The starting design is an 88-residue helical minibinder set against a CopG family ribbon-helix-helix protein from the TACK group.

Target: MIMKTTEVVSARLPKERVRLLEKIAKEEKVDKSTILDRALEHYMREWRLKKAIESYREGMVTLSRAAEIAGVSVWEMIDILAQRKIQSQYDVEDLEEDLKALIHEETE

Starting design: SREHLHRAASELLQDIYYVIKLHGVPVNEEIASIFNAAKSQVENGGDPKDALEKLKSVAKMLVEEAKGKPKAQRALRVIISAIEILTQ

A model of the two together, with the target as the first chain:
């Protein structure tokens, strides 16, 4: 395997946490860096989703754009918003206006 | 144009799904079957007018299922009106 471009990140962690990390790595038969990368990826995914929801809730982005920011499909974004009971500033009047624009494109 | 109608069908498909999920509109097997058929047509480049007719049928059935959910009913009626104009 050719080493991909990587960089080093260093952190001091409590000894108890390092010991658990070592136990998990041993049980899962992966090295510690793999566990850390998985944890960071999970955090970054949740961070992107949080930013997407914040922007969507504030009316700053469309549903489609929020899905792009979150790195999910529009269908997954709808499911997430419904599951988390996210209220949107986007209402029926906004839908009506968007559909009028869509109709205008088709009829001209 | 067929390309414009395809885009419209794709957006309306998502709008209907959004209304269902956000307002918790009940979806029985008949509604799900027709919705999924329309979704498949849109995704596979099928006839957009036929897909829009399916979506209109789904939306009309969903208005009945959305009793007690006035915002959902209003959104669905707006969607129905848009489809009627697009398919004239």
């Amino acid at each position: 395997m050719i080493m991909k471009t990587t960089e080093v990140v260093s952190a001091r962690l409590p000894k108890e946490r390092v010991r658990l990390l070592e136990k998990i790595a041993k049980e899962e038969k992966v090295d510690k860096s793999t566990i850390l990368d998985r944890a960071l990826e999970h955090y970054m995914r949740e961070w992107r989703l949080k930013k997407a929801i914040e922007s969507y809730r504030e009316g700053m982005v469309t549903l489609s754009r929020a899905a792009e920011i979150a790195g999910v499909s529009v269908w997954e974004m709808i499911d997430i918003l419904a599951q988390r009971k996210i209220q949107s500033q986007y209402d029926v009047e906004d839908l009506e206006e968007d559909l009028k624009a869509l109709i205008h494109e088709e009829t001209e | 144009s067929r390309e414009h109608l395809h885009r419209a069908a794709s957006e309306l498909l998502q709008d209907i799904y959004y209304v269902i999920k956000l307002h918790g509109v009940p979806v029985n097997e008949e509604i799900a079957s027709i919705f999924n058929a329309a979704k498949s047509q849109v995704e596979n480049g099928g006839d957009p007018k036929d897909a829009l007719e399916k979506l209109k049928s789904v939306a009309k059935m969903l208005v009945e299922e959305a009793k007690g959910k006035p915002k959902a009913q209003r959104a669905l009626r707006v969607i129905i009106s848009a489809i009627e104009i697009l398919t004239q």

Binder helix 1 runs from the target's L99, L102 and E106 to a patch formed by V74, W75, I78 and D79. Helix 2 also reaches target W75, while helix 4 lies along the target helix spanning V92 to E106. All structures and outcomes here are computed, not measured. Each round mutates the running best, initially the starting design.

## Round 1: Y17E

Binder Y17 rests against target W75, I78 and D79 and hydrogen bonds to D79. What does Y17E do?

Prediction: It is expected to hurt greatly, and no reliable pose emerges. Glutamate probably sacrifices the ring's packing while bringing a negative charge up to target D79.

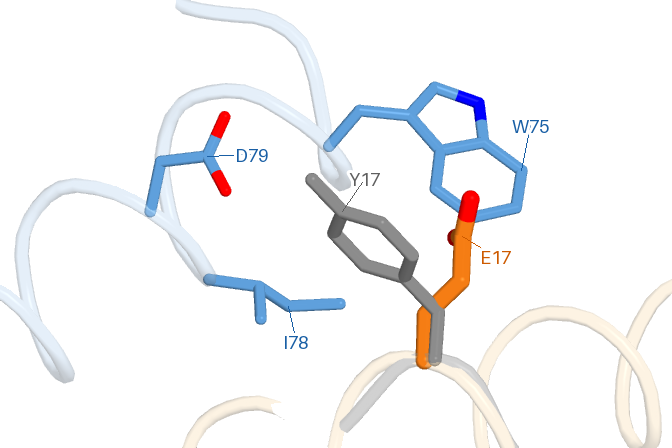
Y17E overlaid on the earlier pose, with the old side chain gray, the new one orange, and target W75, I78 and D79 blue. Each close-up shows one of several predicted models, with close polar atoms joined by dashes; some don't hold up in repeat predictions, and the text doesn't count them.

## Round 2: Q14E/A82M

Binder Q14 contacts target V74 and W75, and binder A82 meets target L99 and I103. How does Q14E/A82M fare?

Prediction: The predicted effect is strongly negative, leaving the binder's placement uncertain. Charge on a hydrophobic patch or crowding by methionine could be responsible.

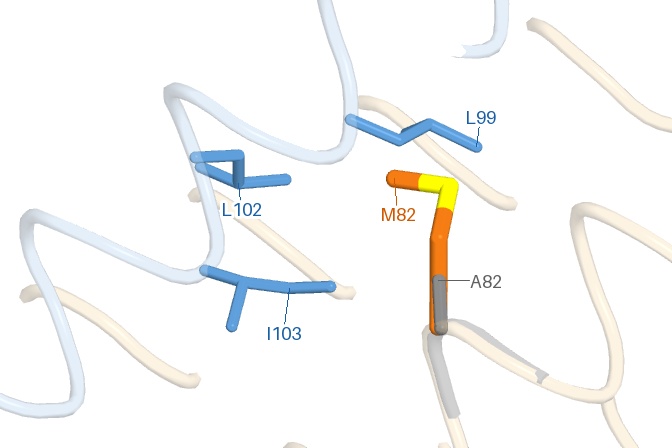
A82M overlaid on the earlier pose, with target L99, L102 and I103.

## Round 3: D15W/K21W

Binder D15 grazes target L95 and L99, while binder K21 contacts target I78 and forms a salt bridge with D79. What follows from D15W/K21W?

Prediction: The pair is predicted to impair binding, with no dependable pose. Losing the salt bridge may matter, as may the bulk of two tryptophans.

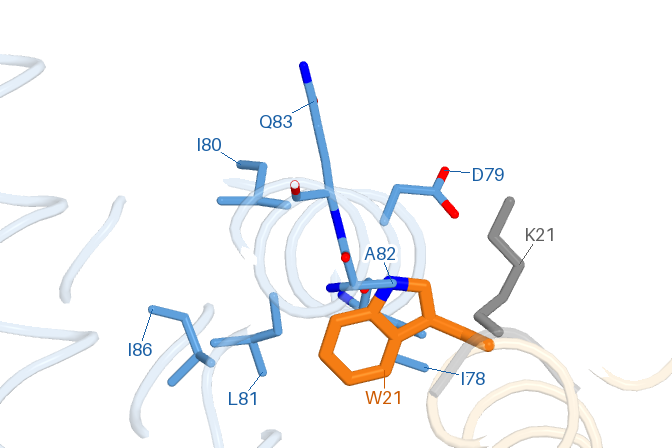
K21W overlaid on the earlier pose, near target I78, D79 and A82.

## Round 4: I85V/L86Y

Binder I85 and L86 both touch target I103, and L86 also reaches target E106. How does the end of helix 4 take I85V/L86Y?

Prediction: This is expected to hurt, and the pose is unresolved. Valine may fall short of target I103, or tyrosine may fit poorly beside it.

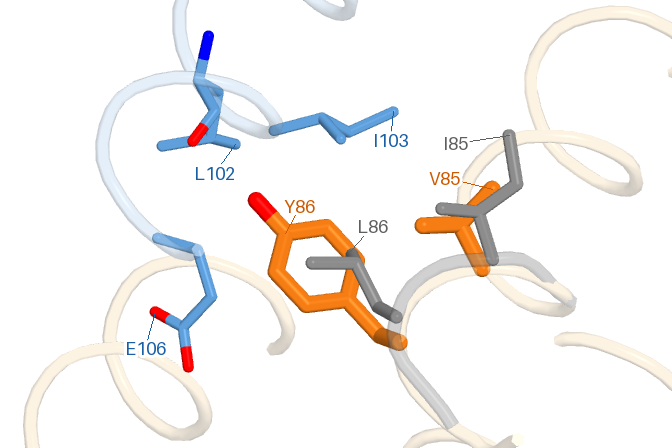
I85V/L86Y with target L102, I103 and E106.

## Round 5: F35K

Binder F35, in helix 2, only brushes target W75. Does F35K matter?

Prediction: The predicted effect is negative, without a trustworthy pose. So light a contact explains little, though lysine might disturb the binder's own packing.

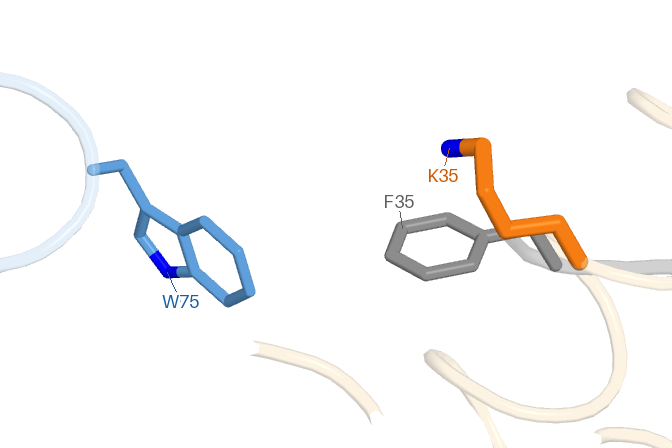
F35K beside target W75.

## Round 6: Y17F

Binder Y17 offers its ring to target W75 and I78 and a hydrogen bond to D79. What happens when Y17F removes just the hydroxyl?

Prediction: The mutation is predicted to impair binding, and the binder cannot be placed reliably. This suggests that the hydrogen bond contributes something the ring alone cannot.

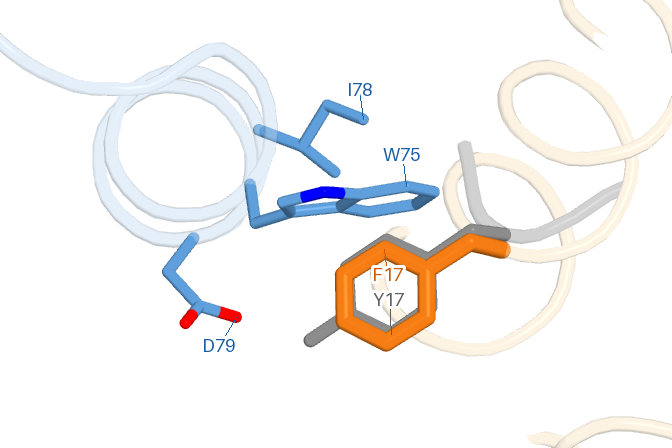
Y17F with target W75, I78 and D79.

## Round 7: A8K/L13Y

In helix 1, binder A8 sits against target L102, and binder L13 against target W75. What comes of A8K/L13Y?

Prediction: Together they are expected to hurt, and no clear pose results. Either site may lack room for a larger side chain.

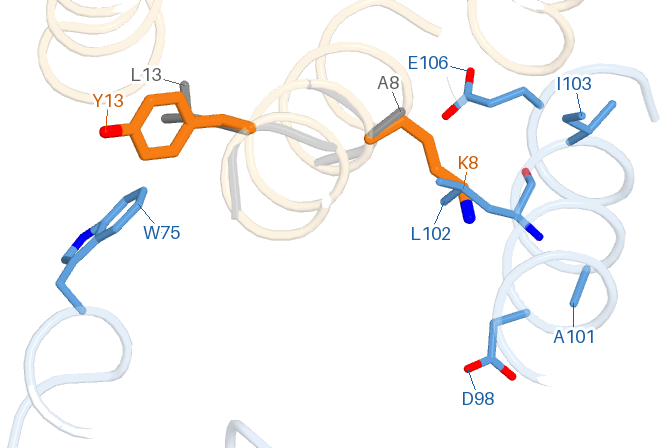
A8K/L13Y overlaid on the earlier pose, near target W75, L102 and E106.

## Round 8: L5N

Binder L5 leans on target E106 and hydrogen bonds to it through the backbone. What is the effect of L5N?

Prediction: It is predicted to improve binding, and L5N joins the running best. N5 hardly reaches target E106, but binder H4 now contacts target L102 and E105 and hydrogen bonds to the L102 backbone. A smaller, polar residue may let the start of helix 1 settle against this acidic stretch.

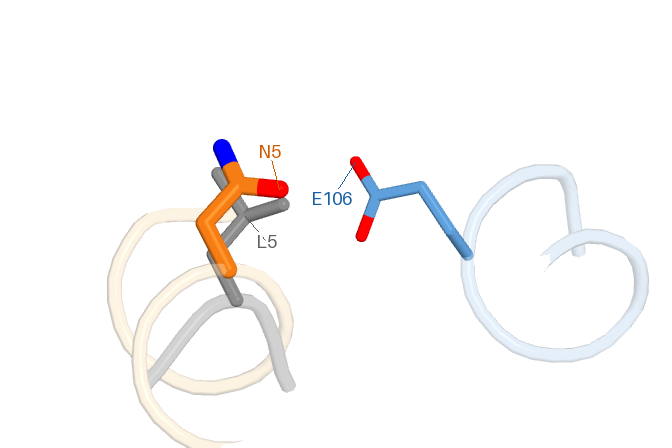
L5N beside target E106.

## Round 9: Q14I/L22I

Binder Q14 lies on target V74 and W75, while binder L22 skims target A82 and I86. How does Q14I/L22I compare?

Prediction: The predicted effect is strongly positive, and both mutations carry forward. I14 keeps the same partners, I22 packs against target L81 and A82, and binder R74 regains a salt bridge to target E93 seen in the starting design. Better hydrophobic matching is a likely reason, though neither mutation can be credited alone.

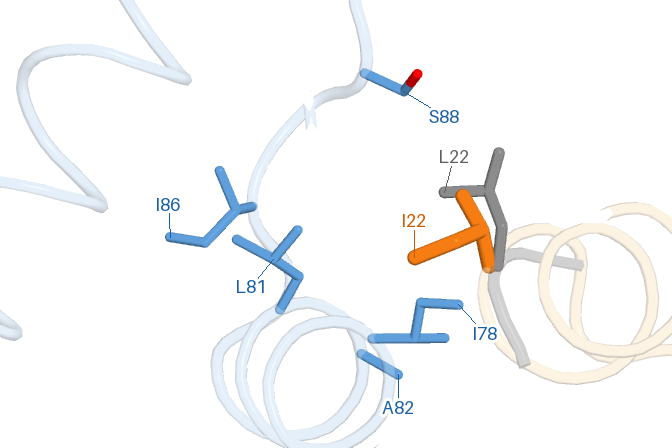
L22I among target I78, L81, A82, I86 and S88.

## Round 10: L12I

Binder L12 contacts target L99. Does rearranging the same atoms with L12I make a difference?

Prediction: It is expected to hurt. I12 meets target D98 instead, binder L86 leaves target I103, and binder K71 picks up target V92. Branching nearer the backbone may steer this hydrophobic side chain toward a less suitable, charged neighbor.

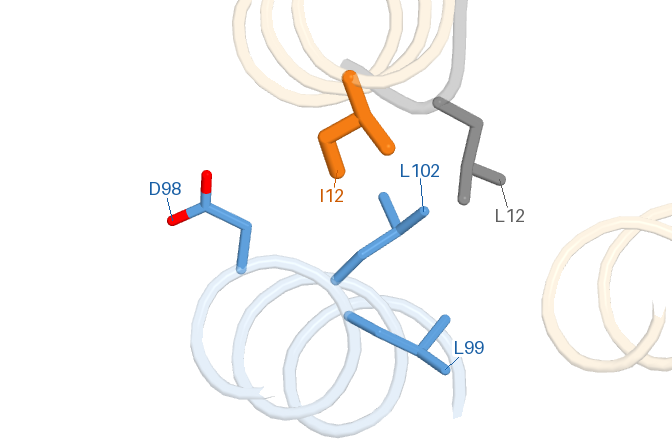
L12I with target D98, L99 and L102, the old binder overlaid on the new pose.

## Round 11: L13F/A75S

Binder L13 touches target W75, and binder A75 lies just within reach of target V92 and L95. What does L13F/A75S bring?

Prediction: The pair is predicted to impair binding severely. Both positions keep their partners, but binder I14 loses target V74, and binder F35 and K39 lose target W75. Phenylalanine may crowd its neighbors away, although serine could also contribute.

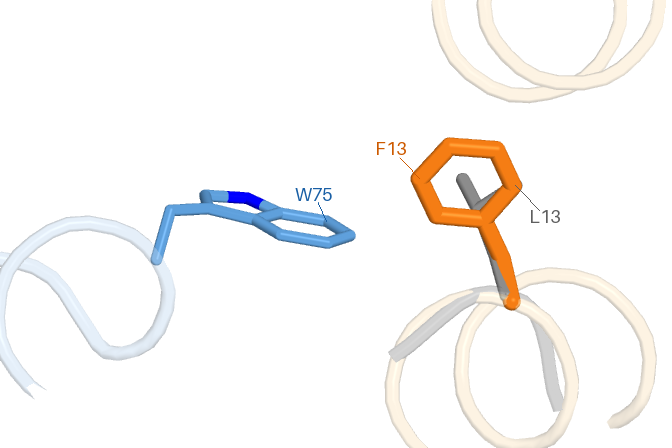
L13F beside target W75.

## Round 12: L13A/V78A

Binder L13 rests on target W75, and binder V78 on target E96. What if L13A/V78A trims both?

Prediction: This is expected to help, and both mutations enter the running best. The alanines make only glancing contact. Binder K71 gains a salt bridge to target D91, binder R74 packs against target E93, and binder L12 moves from target L99 to L102. Binder I79 and L86 loosen from target L95 and I103, respectively. The extra room may let the helices reseat, but the two contributions cannot be separated.

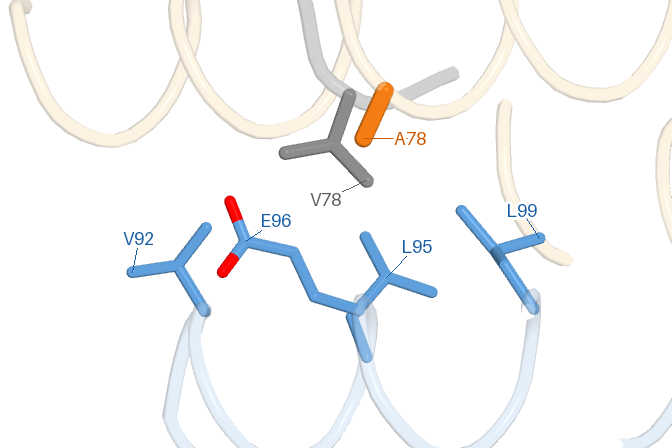
V78A with target V92, L95, E96 and L99.

## Round 13: Y18T

Binder Y18 nestles against target I78 and Y90. How does Y18T fare?

Prediction: The predicted effect is sharply negative. T18 only grazes target L63 and I78. Binder K21 and I22 lose their packing around target A82, despite new hydrogen bonds from binder S1 and H4. The large ring probably helps seat this end of helix 1.

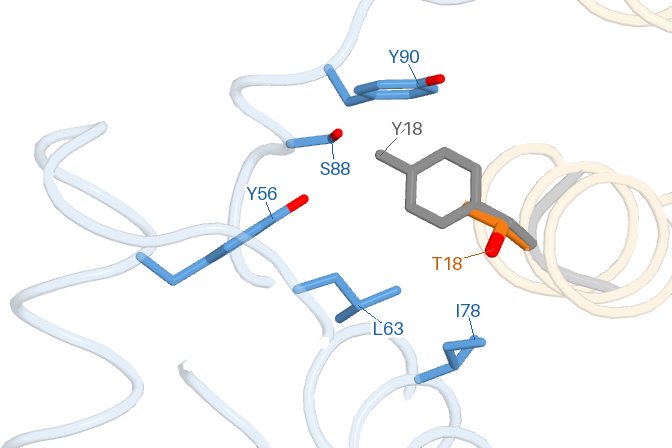
Y18T among target Y56, L63, I78, S88 and Y90.

## Round 14: N5D/I79E

Binder N5 lightly touches target E106, as binder I79 does target L95 and L99. What results from N5D/I79E?

Prediction: These mutations are expected to hurt badly. D5 sits near the like charge of target E106, and E79 remains beside the two leucines. Binder L12 loses target L102, though some contacts form elsewhere. Both repulsion and a charge in hydrophobic surroundings are plausible causes.

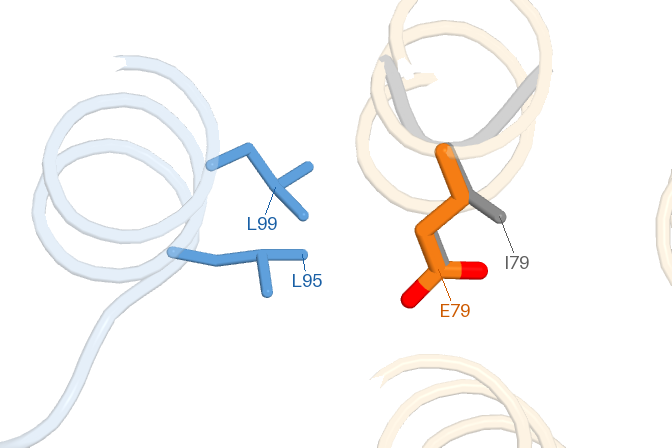
I79E with target L95 and L99.

## Round 15: R74S

Binder R74 lies against target V92 and E93 and forms salt bridges with E93 and E96. What does R74S do?

Prediction: It is predicted to impair binding. S74 keeps only target V92, and binder K71 loses its bridge to target D91. Renewed packing by binder I79 and L86 apparently cannot replace the charge pairing.

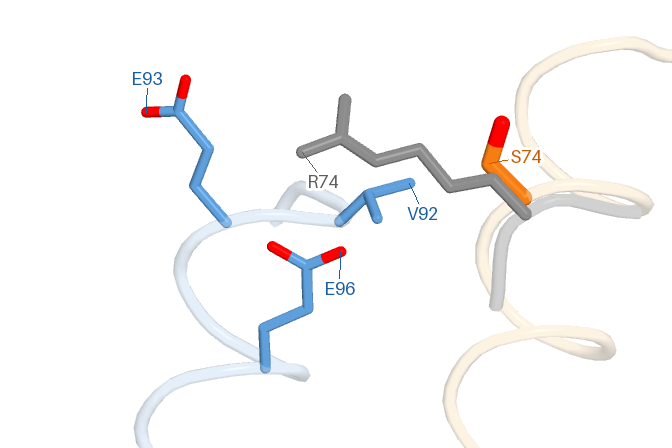
R74S with target V92, E93 and E96.

## Round 16: I22A/L86M

Binder I22 contacts target L81 and A82, and binder L86 contacts target E106. How does the design respond to I22A/L86M?

Prediction: The predicted effect is large and negative, with no reliable pose. Alanine probably gives up hydrophobic packing, but methionine may share the responsibility.

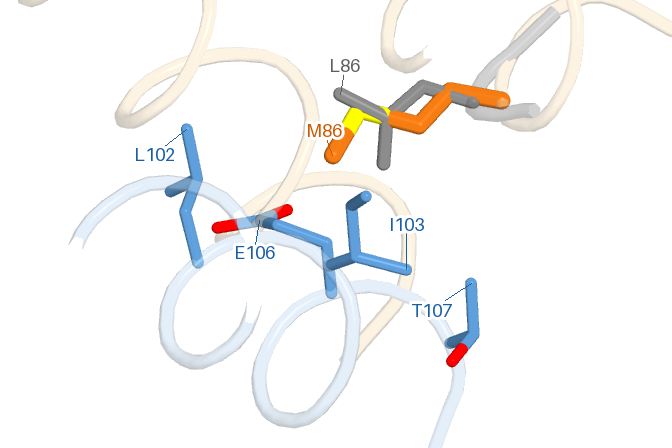
L86M overlaid on the earlier pose, with target L102, I103, E106 and T107.

## Round 17: H4G/Y17N

Binder H4 now touches target E106, while binder Y17 meets target W75 and I78 and hydrogen bonds to D79. Where does H4G/Y17N lead?

Prediction: Binding is expected to stay about the same, and the running best stands. G4 makes little contact, while N17 touches target I78 and A82 and still hydrogen bonds to D79. The pose shifts: binder R7 and S10 reach target Y56 and L63, respectively, as binder I14 and Y18 lose packing. The retained bond and new contacts may offset those losses.

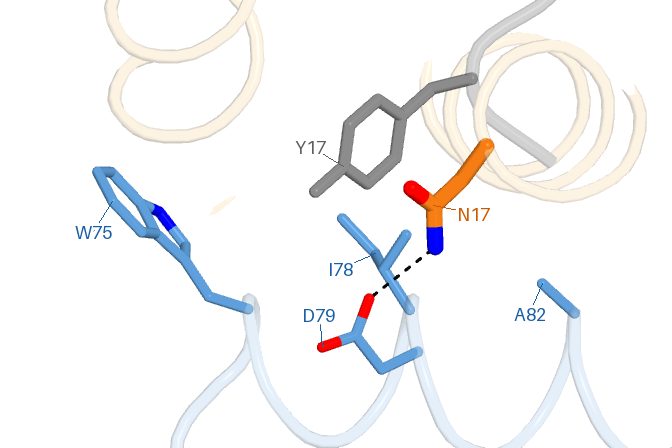
Y17N with target W75, I78, D79 and A82.

## Round 18: D15Y/R74E

Binder D15 rests on target L95, and binder R74 pairs with target E93 and E96. What is the outcome of D15Y/R74E?

Prediction: The combination is expected to hurt. Y15 covers target L95 and L99, but E74 sits near target E96 without the salt bridges, and binder K71 loses its bridge to target D91. Charge reversal is the likelier cause, given R74S, though D15Y is not tested alone.

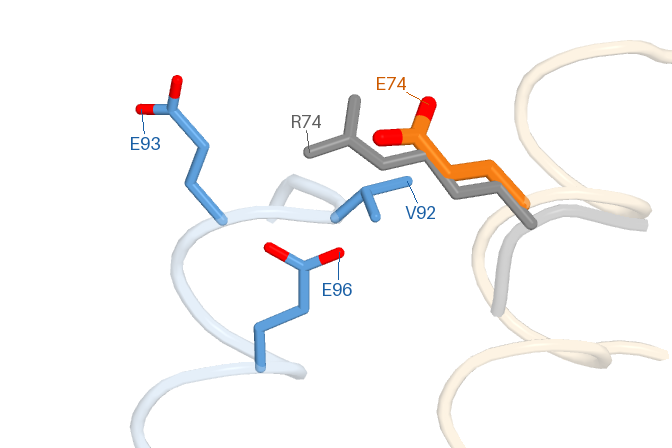
R74E with target V92, E93 and E96.

## Round 19: I79R

Binder I79 makes only faint contact with target L95 and L99. What does the longer side chain of I79R do?

Prediction: It is predicted to impair binding greatly. R79 packs against both leucines and hydrogen bonds to the target L95 backbone, yet binder R74 loses target V92 and E93. Fitting a long, charged residue here probably displaces more useful interactions.

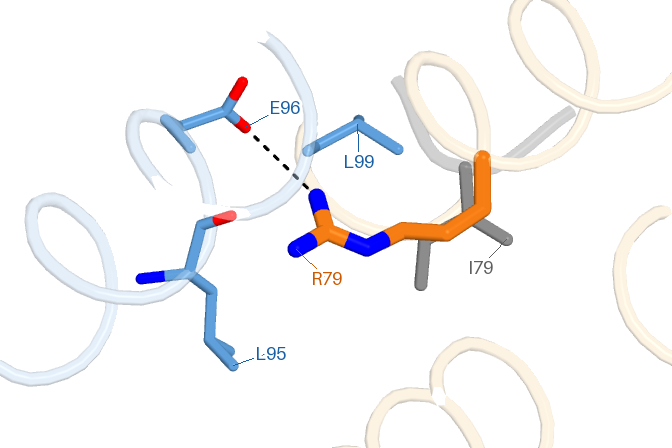
I79R with target L95, E96 and L99.

## What this target wants

The overall best is the round 12 design, carrying L5N/L13A/Q14I/L22I/V78A. It is predicted to bind far better than the start, and its interface is modelled with confidence.

Final design: SREHNHRAASELAIDIYYVIKIHGVPVNEEIASIFNAAKSQVENGGDPKDALEKLKSVAKMLVEEAKGKPKAQRALRAIISAIEILTQ

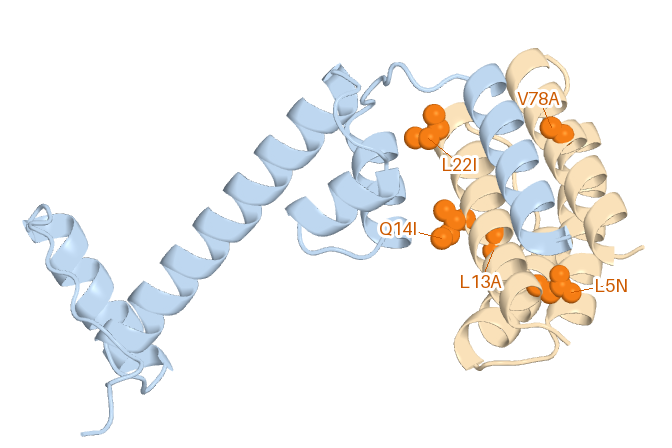
The whole final complex, with the target pale blue, the binder pale orange, and side chains that differ from the start as orange spheres.

On helix 1, the predictions favor a hydrophobic face with well-placed polar partners. Binder I14 covers target V74 and W75, the aromatic Y18 meets target I78 and Y90, and I22 reaches target L81 and A82. Target D79 takes a hydrogen bond from binder position 17 and a salt bridge from binder K21. From helix 2, binder F35 and K39 flank target W75.

On helix 4, they favor positive charge at binder K71 and R74, facing target D91, E93 and E96, followed by nonpolar residues at binder 79, 82, 85 and 86. They also prefer asparagine at binder 5, leucine at 12, and alanines at 13 and 78, the last two tested only together.

The predictions argue against acidic residues facing the target's carboxylates, charge at binder 35 or 79, and shrinking binder 18. Less certainly, since the evidence comes from paired mutations, they discourage enlarging binder 13 or shrinking binder 22.